Designing a minibinder against a RidA family protein

This site on a RidA family protein from Acetobacteraceae poses a problem of mixed chemistry. Its largely helical surface sets a few nonpolar side chains among arginines, carboxylates and amides, so a binder has to cover greasy groups without stranding their polar neighbours. Everything said here about binding, structures and outcomes alike, comes from computational prediction rather than measurement.

Target sequence: MMPRALCPSGLSVPVGPYSHAVLAGGLIHVSGLLSLDGDGRLVGAGDAVAQARHIFGLLERILAGSGSDLRHVVKLTFFLTDLRDRFALNQVRSEIFDEWRPASTLVQVAGLIGDGTLMEIEAIATLAESPVS

Starting binder, 92 residues: GVEVKEVKPGDDLEEVIAELAEAAELDLSEEQIERLADLAREYLPIEVDPDNEDGVALMLSKSGLYPFEVVGDDPRPIPSKEFQAEVEEVLR

Backbone model:
């Protein structure tokens, strides 16, 4: 089955040569997300909790438009410019995932695209199952 | 990004919270700082047995005051719906 680019409604078209998500092999591969609004402007300047919440909101919208949801996330990768921001990430991911624990990687990086972005998050999810339909 | 402060028995919680607010660029009143400190004393295991090597750390943002158990380098949020509801009321 050929890979399929996903274009969830309600998101701006990517400004670069990438898709928001790609479905292949039963997995949804979500591009790294930054805390930017539909105009490409930073949301939550200087506030790692606000940036994490915005990014997970974007992730939820992408997954919902792709036939999935946060409960089907199987892998998260966190790229931080400052490891102190792992506190904010752990707070927000506990709120989002509750008792579900996706596989996780967290690393520090030298920099991210966009002035003031504190983190980038990418995800892999499975499709939500619909066995009765 | 965020400033996180470890809290030890005997620390001046009003001073800790004031420093966190300054680092987060939050303009909290003295009354708000005192209320947050009182909530932290009421809800959090800050006066822990000195034999317990696990620390408590606080992170303050515009959306809340967030406590963590710090075991090694892996911070674990301390969940309390009651604490968070009270904190939200103080922060409005």
């Amino acid at each position: 089955m050929m890979p399929r680019a996903l274009c969830p409604s309600g998101l701006s078209v990517p400004v670069g040569p990438y898709s928001h998500a790609v479905l292949a092999g039963g997995l949804i591969h979500v591009s790294g997300l930054l805390s930017l609004d539909g105009d490409g402007r930073l949301v939550g300047a200087g506030d790692a909790v606000a940036q994490a919440r915005h990014i997970f909101g974007l992730l939820e919208r992408i997954l919902a438009g792709s036939g999935s949801d946060l409960r089907h996330v199987v892998k998260l990768t966190f790229f931080l410019t400052d490891l102190r921001d792992r506190f904010a990430l752990n707070q927000v991911r506990s709120e989002i995932f509750d008792e579900w624990r996706p596989a996780s990687t967290l690393v520090q990086v030298a920099g991210l695209i966009g002035d003031g972005t504190l983190m980038e998050i990418e995800a892999i999810a499975t499709l939500a199952e619909s066995p009765v339909s | 990004g965020v400033e996180v402060k470890e809290v030890k028995p005997g620390d001046d919680l009003e001073e800790v919270i004031a420093e966190l607010a300054e680092a987060a660029e939050l303009d909290l009143s003295e009354e708000q700082i005192e209320r947050l400190a009182d909530l932290a004393r009421e809800y959090l295991p800050i006066e822990v047995d000195p034999d317990n090597e696990d620390g408590v750390a606080l992170m303050l943002s515009k959306s809340g005051l967030y406590p963590f158990e710090v075991v090694g380098d892996d911070p674990r949020p301390i969940p309390s719906k009651e604490f968070q509801a009270e904190v939200e009321e103080v922060l409005r």

The starting binder meets the target mostly through its strands. Its Val4, Met59, Phe68, Val70 and Pro75 gather around target Phe87, its Ser63 and Tyr66 hydrogen-bond to target Arg53, and its Glu3 pairs with target Arg84. Substitutions are always in the binder. Each variant is built on and compared with the baseline, the best design so far, and only improvements are carried forward.

Once histidine in place of Tyr66 and leucine in place of Pro75 are in the sequence, predicted affinity is lower. The binder adopts a different pose. Tyr66 had contacted target Val49, Arg53 and Gln91, and Pro75 target Arg86, Phe87 and Asn90. Now His66 rests on target Gly67, while Leu75 lies against target Arg4 and Leu6 and pairs its backbone with target Ala5 and Cys7. Either substitution could be behind the move.

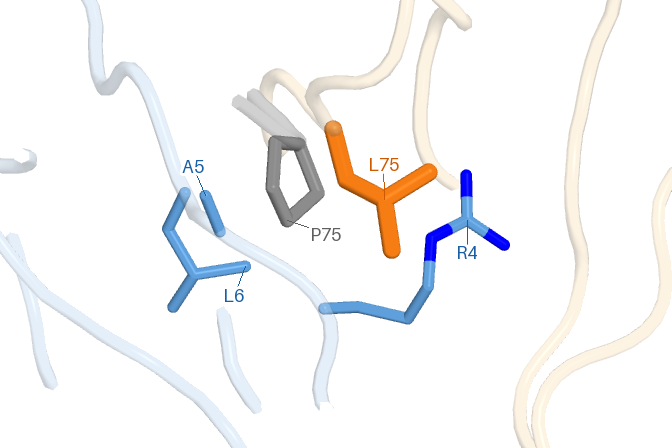
Leucine (orange) in place of Pro75 (gray), with the old binder laid onto the new pose and target Arg4, Ala5 and Leu6 in blue. Each close-up shows one of several predicted models, with close polar atoms joined by dashes; a bond that most other predictions lack is treated as absent in the text.

Summed up briefly, the prediction for glutamate in place of Gly1, arginine in place of Glu3 and methionine in place of Phe68 is far worse. No reliable pose emerges. Plausibly, reversing the charge at position 3 turns a salt bridge with target Arg84 into repulsion, while methionine poorly replaces the ring lying against target Phe87 and Gln91.

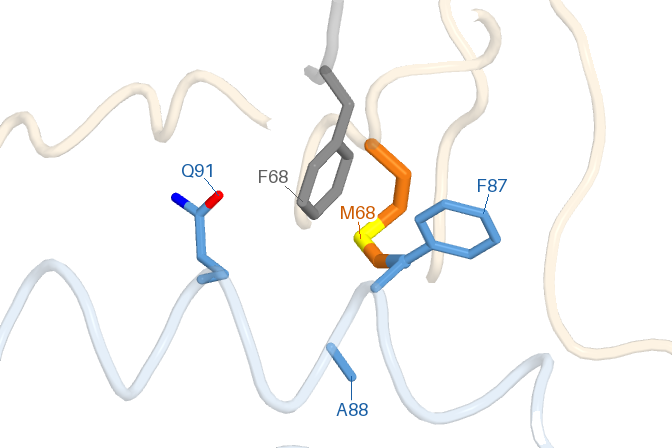
Methionine in place of Phe68, with target Phe87, Ala88 and Gln91.

Predicted affinity with tryptophan in place of Val4 and valine in place of Phe68 stands far below that of the baseline. Both original residues touch target Phe87, and the variant cannot be placed with confidence. Adding bulk at one position apparently does not make up for removing it at the other.

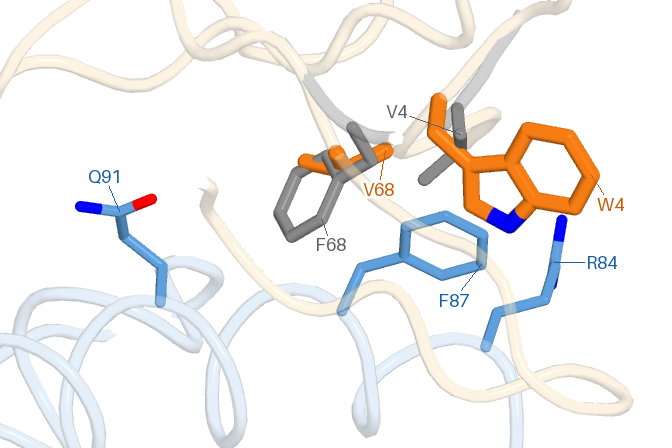
Tryptophan in place of Val4 and valine in place of Phe68, laid onto the earlier pose, with target Arg84, Phe87 and Gln91.

When it comes to lysine in place of Pro79 and threonine in place of Val87, modelled binding gets better, and this variant becomes the baseline. Pro79 had no lasting contact, whereas the long, positive Lys79 reaches from its loop to form a salt bridge with target Asp98. That is the likelier source of the gain, since binder position 87 has no steady partner before or after. Elsewhere, binder Val2 gains contact with target Arg84, binder Ser63 hydrogen-bonds to target Asp47, and binder Ser61 eases off target Val49.

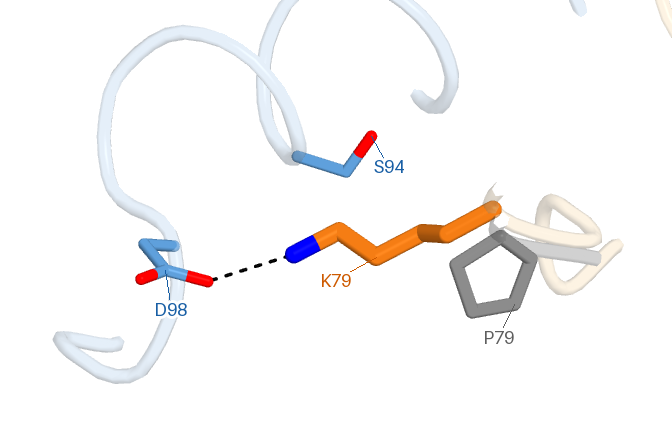
Lysine in place of Pro79, with target Ser94 and Asp98.

Under two substitutions, leucine in place of Ser61 and glutamine in place of Glu88, computed affinity moves sharply downward. The variant has no dependable pose. Ser61 only grazes target Asp47 and Val49, but there may be too little room there for leucine. Neutral glutamine also cannot reproduce the salt bridge from Glu88 to target Arg53.

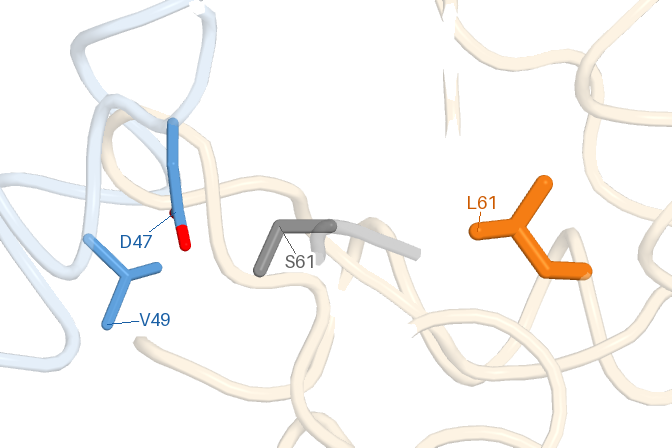
Leucine in place of Ser61, laid onto the earlier pose, with target Asp47 and Val49.

With tryptophan in place of Phe68 and histidine in place of Pro75, the binder's predicted hold on the target loosens greatly. The larger ring at 68 keeps target Phe87 and also reaches target Asn90 and Gln91. His75, however, loses both the proline's packing against target Phe87 and its backbone hydrogen bond to target Asn90. Wider contact at one position does not ensure a better interface.

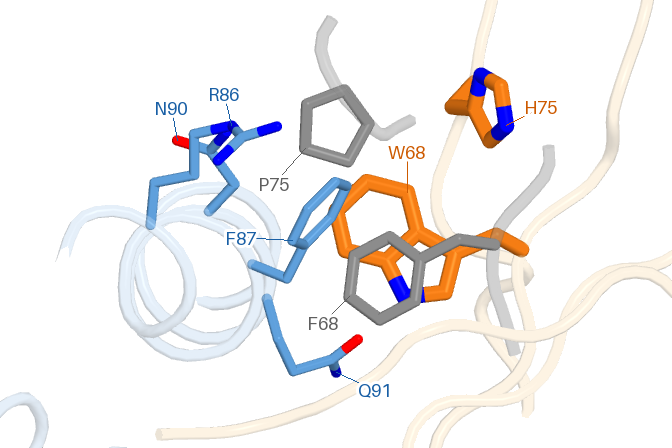
Tryptophan in place of Phe68 and histidine in place of Pro75, with target Arg86, Phe87, Asn90 and Gln91.

Once the sequence carries methionine in place of Val70 and histidine in place of Pro77, affinity is expected to be much lower. Met70 meets target Phe87 more fully than valine did. His77 trades target Asn90 for Gln91 and adds a hydrogen bond to target Ser94, while binder Ser63 loses its backbone bond to target Asp47. These contacts hardly explain so large a drop, though losing proline's backbone rigidity may contribute.

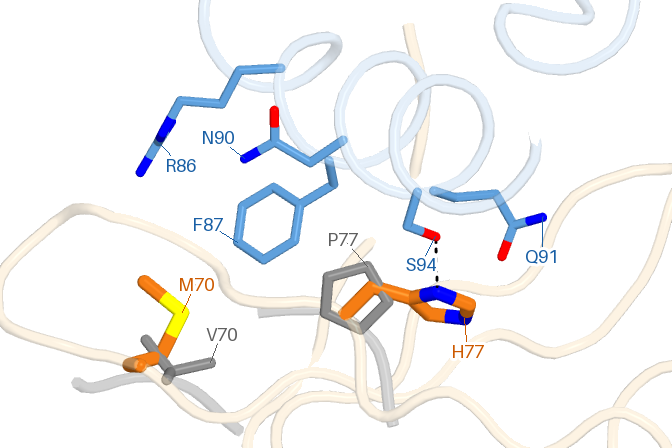
Histidine in place of Pro77 and methionine in place of Val70, with target Arg86, Phe87, Asn90, Gln91 and Ser94.

In a word, the prediction for tyrosine in place of Glu3, isoleucine in place of Val70 and aspartate in place of Gln84 is worse. Ile70 settles against target Phe87, but Tyr3 gives up the salt bridge to target Arg84, and the shorter Asp84 loses glutamine's hydrogen bonds to target Gln91 and Glu95. Binder Glu88 also parts from target Arg53. The polar losses seem to outweigh the added packing.

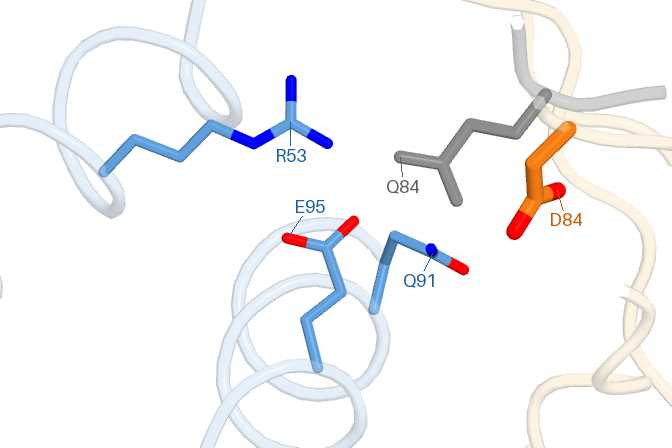
Aspartate in place of Gln84, with target Arg53, Gln91 and Glu95.

Computed affinity with isoleucine in place of Leu26, valine in place of Ala57 and alanine in place of Glu82 stands above that of the baseline, and all three are carried forward. Valine's two extra methyl groups let position 57 reach target Phe87, which alanine did not. Fuller burial of that ring is a reasonable explanation, although binder positions 26 and 82, which make no steady target contact, could help indirectly.

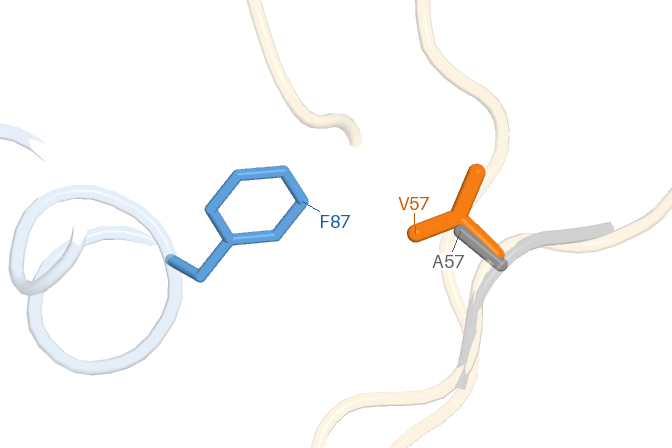
Valine in place of Ala57, with target Phe87.

As for asparagine in place of Asp73 and threonine in place of Pro75, predicted binding gets worse. Both positions lose backbone hydrogen bonds, to target Arg86 and Asn90 respectively. Thr75 still touches target Phe87 but no longer Arg86, binder Val70 leaves target Phe87, and binder Asp74 loses its bond to target Asn90. Proline may be holding this whole stretch in a shape that fits.

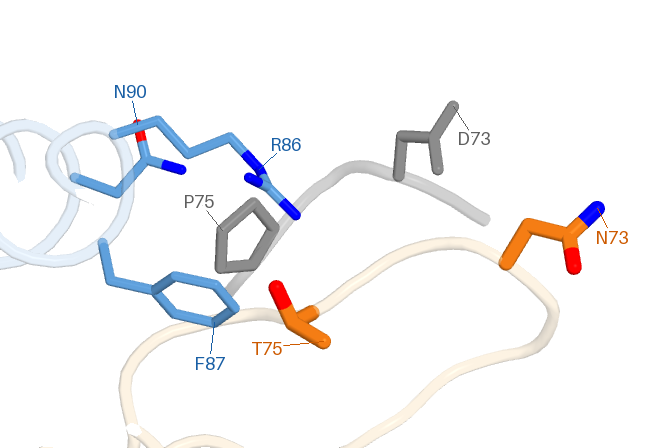
Threonine in place of Pro75 and asparagine in place of Asp73, with target Arg86, Phe87 and Asn90.

Under isoleucine in place of Val4 and threonine in place of Ser61, modelled affinity hardly moves, and the baseline stays. Each side chain grows by one carbon and behaves as before, with Ile4 resting on target Phe87 and Thr61 just brushing target Asp47 and Val49. A new backbone hydrogen bond from binder Gly1 to target Asp82 brings no evident net benefit.

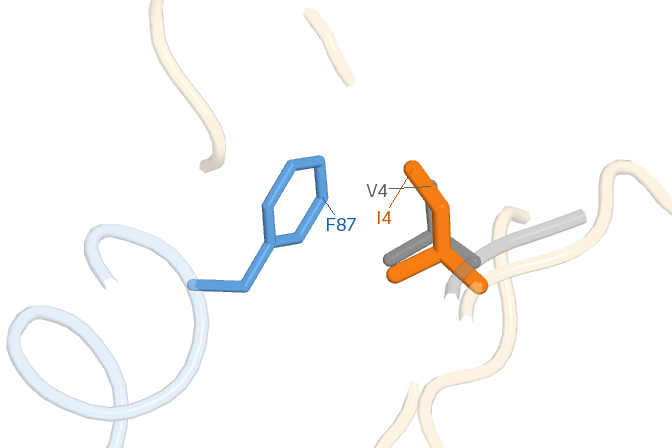
Isoleucine in place of Val4, with target Phe87.

With valine in place of Gly1, glutamate in place of Ser63 and arginine in place of Tyr66, the modelled hold loosens considerably. Glu63 gains a salt bridge to target Arg53 but forfeits serine's hydrogen bonds to target Asp47. Arg66 keeps target Gln91 and loses Val49. The binder's N-terminus also shifts: Val1 lies on target Gly46 and Asp47, and Val2 leaves target Arg84 and Asp85 for Asp47 and Val49. The new contacts appear to be a poor exchange for the old.

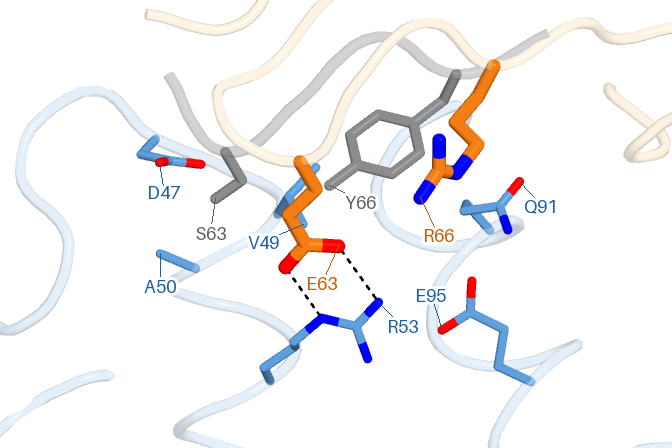
Glutamate in place of Ser63 and arginine in place of Tyr66, with target Asp47, Val49, Ala50, Arg53, Gln91 and Glu95.

Once methionine in place of Phe68, asparagine in place of Asp73 and glutamate in place of Gln84 are present, predicted affinity is far lower. Met68 still touches target Phe87, and Asn73 keeps the backbone bond to target Arg86. Glu84 holds on to target Gln91 but puts a negative charge beside target Glu95, where glutamine had made a hydrogen bond. That repulsion and the missing aromatic ring are both plausible causes.

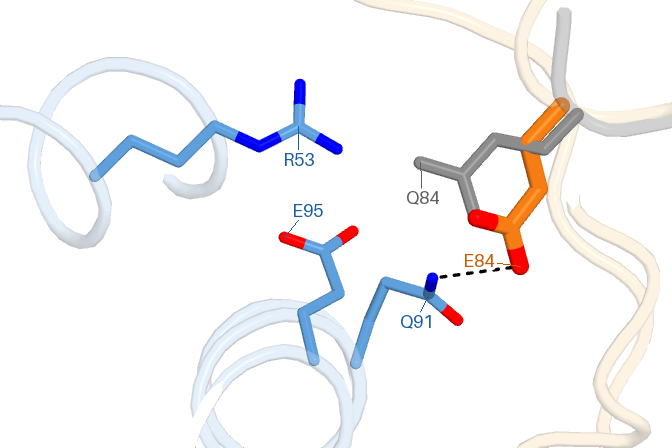
Glutamate in place of Gln84, with target Arg53, Gln91 and Glu95.

Put briefly, the computed result of histidine in place of Tyr66, serine in place of Phe68 and leucine in place of Val70 is much worse. His66 retains target Gln91 but not Val49, and the small Ser68 scarcely reaches target Phe87, though Leu70 stays against it. Binder Lys62 and Ser63 also lose contacts with target Asp47. Shrinking both large aromatics probably leaves the nonpolar surface poorly covered.

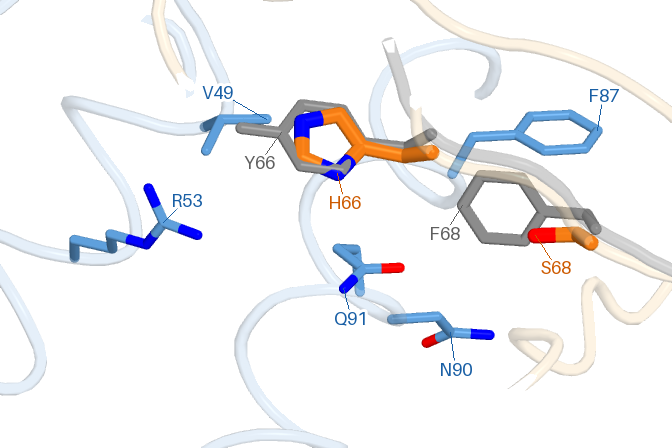
Histidine in place of Tyr66 and serine in place of Phe68, with target Val49, Arg53, Phe87, Asn90 and Gln91.

Expected affinity with aspartate in place of Ser63 and lysine in place of Arg76 stands below that of the baseline. Position 76 has no steady target contact either way. Asp63 pairs with target Arg53 and gives up serine's contacts with target Asp47 and Val49, while binder Lys62 leaves target Asp47. As with glutamate, a carboxylate here may suit the arginine at the expense of the nearby aspartate.

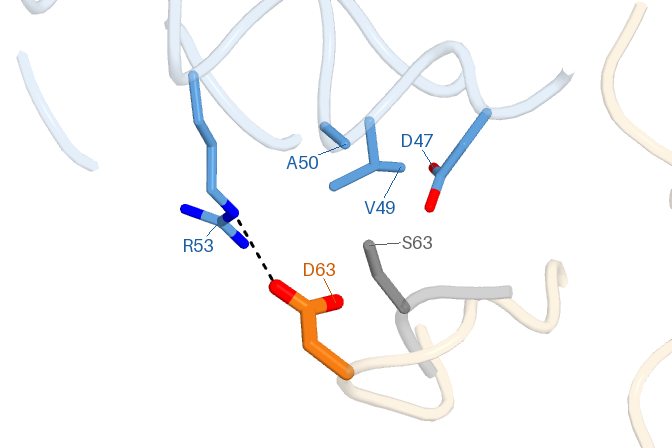
Aspartate in place of Ser63, with target Asp47, Val49, Ala50 and Arg53.

When it comes to asparagine in place of Ser63, tyrosine in place of Phe68 and leucine in place of Glu88, predicted binding gets far worse. With no trustworthy pose, the cause is uncertain. Leucine cannot form the salt bridge to target Arg53, tyrosine adds a polar hydroxyl to the ring beside target Phe87, and asparagine may not match serine's bonds to target Asp47.

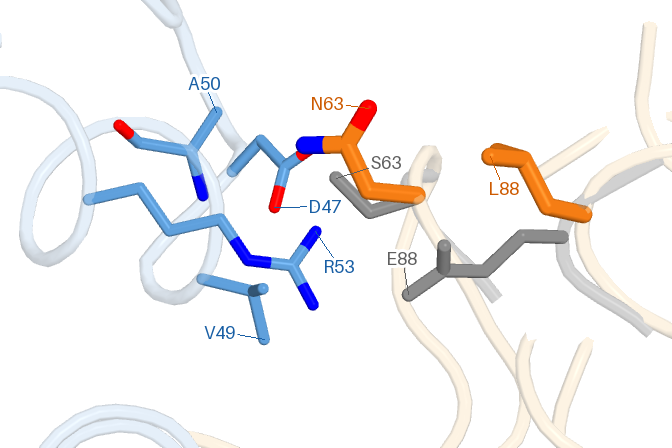
Asparagine in place of Ser63 and leucine in place of Glu88, laid onto the earlier pose, with target Asp47, Val49, Ala50 and Arg53.

Under alanine in place of Ser61 and glutamate in place of Asp74, predicted affinity moves upward, and both enter the baseline. Small, nonpolar Ala61 sits against target Val49, which serine only grazed. Glu74, one methylene longer than aspartate, keeps the hydrogen bond to target Asn90 and adds a salt bridge to target Arg93. Either or both may supply the gain. Binder Tyr66 regains target Arg53 and binder Phe68 regains target Gln91, while binder Ser63 lets go of target Asp47 and Val49, so those serine contacts seem dispensable.

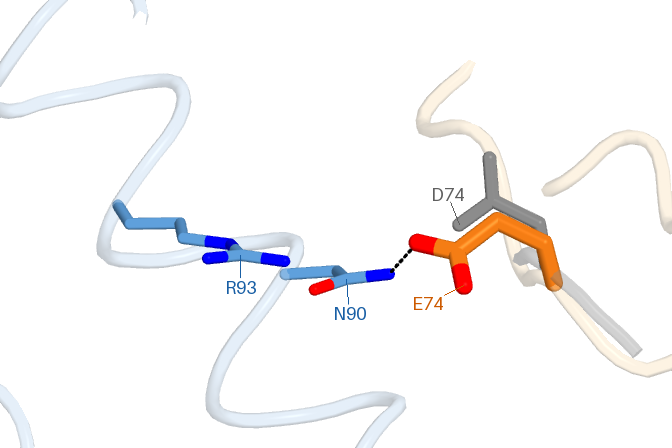
Glutamate in place of Asp74, with target Asn90 and Arg93.

With arginine in place of Lys62 and isoleucine in place of Lys79, the predicted hold loosens drastically. No convincing pose is found. In the baseline, Lys62 lies against target Asp47 and Lys79 forms salt bridges with target Asp98 and Glu99. Arginine preserves its position's charge whereas isoleucine does not, making position 79 the likelier cause.

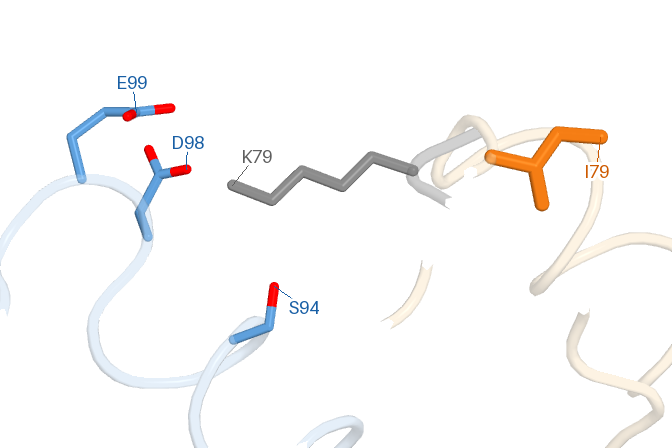
Isoleucine in place of Lys79, laid onto the earlier pose, with target Ser94, Asp98 and Glu99.

The best design overall carries Ile26, Val57, Ala61, Glu74, Lys79, Ala82 and Thr87. It is predicted to bind far better than the starting binder, and its interface is modelled with confidence.

Final binder: GVEVKEVKPGDDLEEVIAELAEAAEIDLSEEQIERLADLAREYLPIEVDPDNEDGVVLMLAKSGLYPFEVVGDEPRPIKSKAFQAETEEVLR

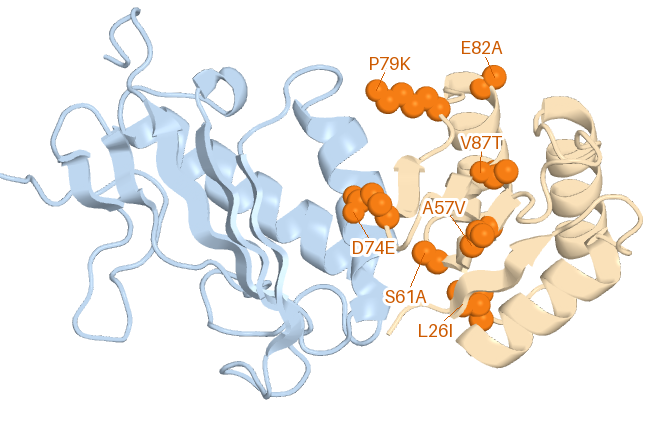
The final complex, with the target pale blue, the binder pale orange and side chains that differ from the start as orange spheres.

The predictions favor a nonpolar cluster around target Phe87, built from binder Val4, Val57, Met59, Phe68, Val70 and Pro75, with isoleucine apparently tolerated at 4. Beside it they favor a small residue at binder position 61 against target Val49, tyrosine at 66 spanning target Arg53 and Gln91, and proline at 77 against target Asn90 and Ser94.

Around this core they favor complementary charges: binder Glu3, Glu74 and Glu88 for target Arg84, Arg93 and Arg53 respectively, and binder Lys79 for target Asp98 and Glu99. A neutral amide at binder position 84 suits target Gln91 and Glu95. Backbone hydrogen bonds tie binder Val2, Asp73 and Pro75 to target Asp85, Arg86 and Asn90.

The predictions disfavor variants that replace binder Tyr66, Phe68, Pro75 or Pro77, enlarge Val70, put leucine at 61, place an acid at 63 or 84, or remove the matching charge at 3, 79 or 88. Since no substitution appears alone, each of these assignments is an inference. Every predicted improvement keeps the existing cluster and adds a chemically matched contact at its edge or just beyond.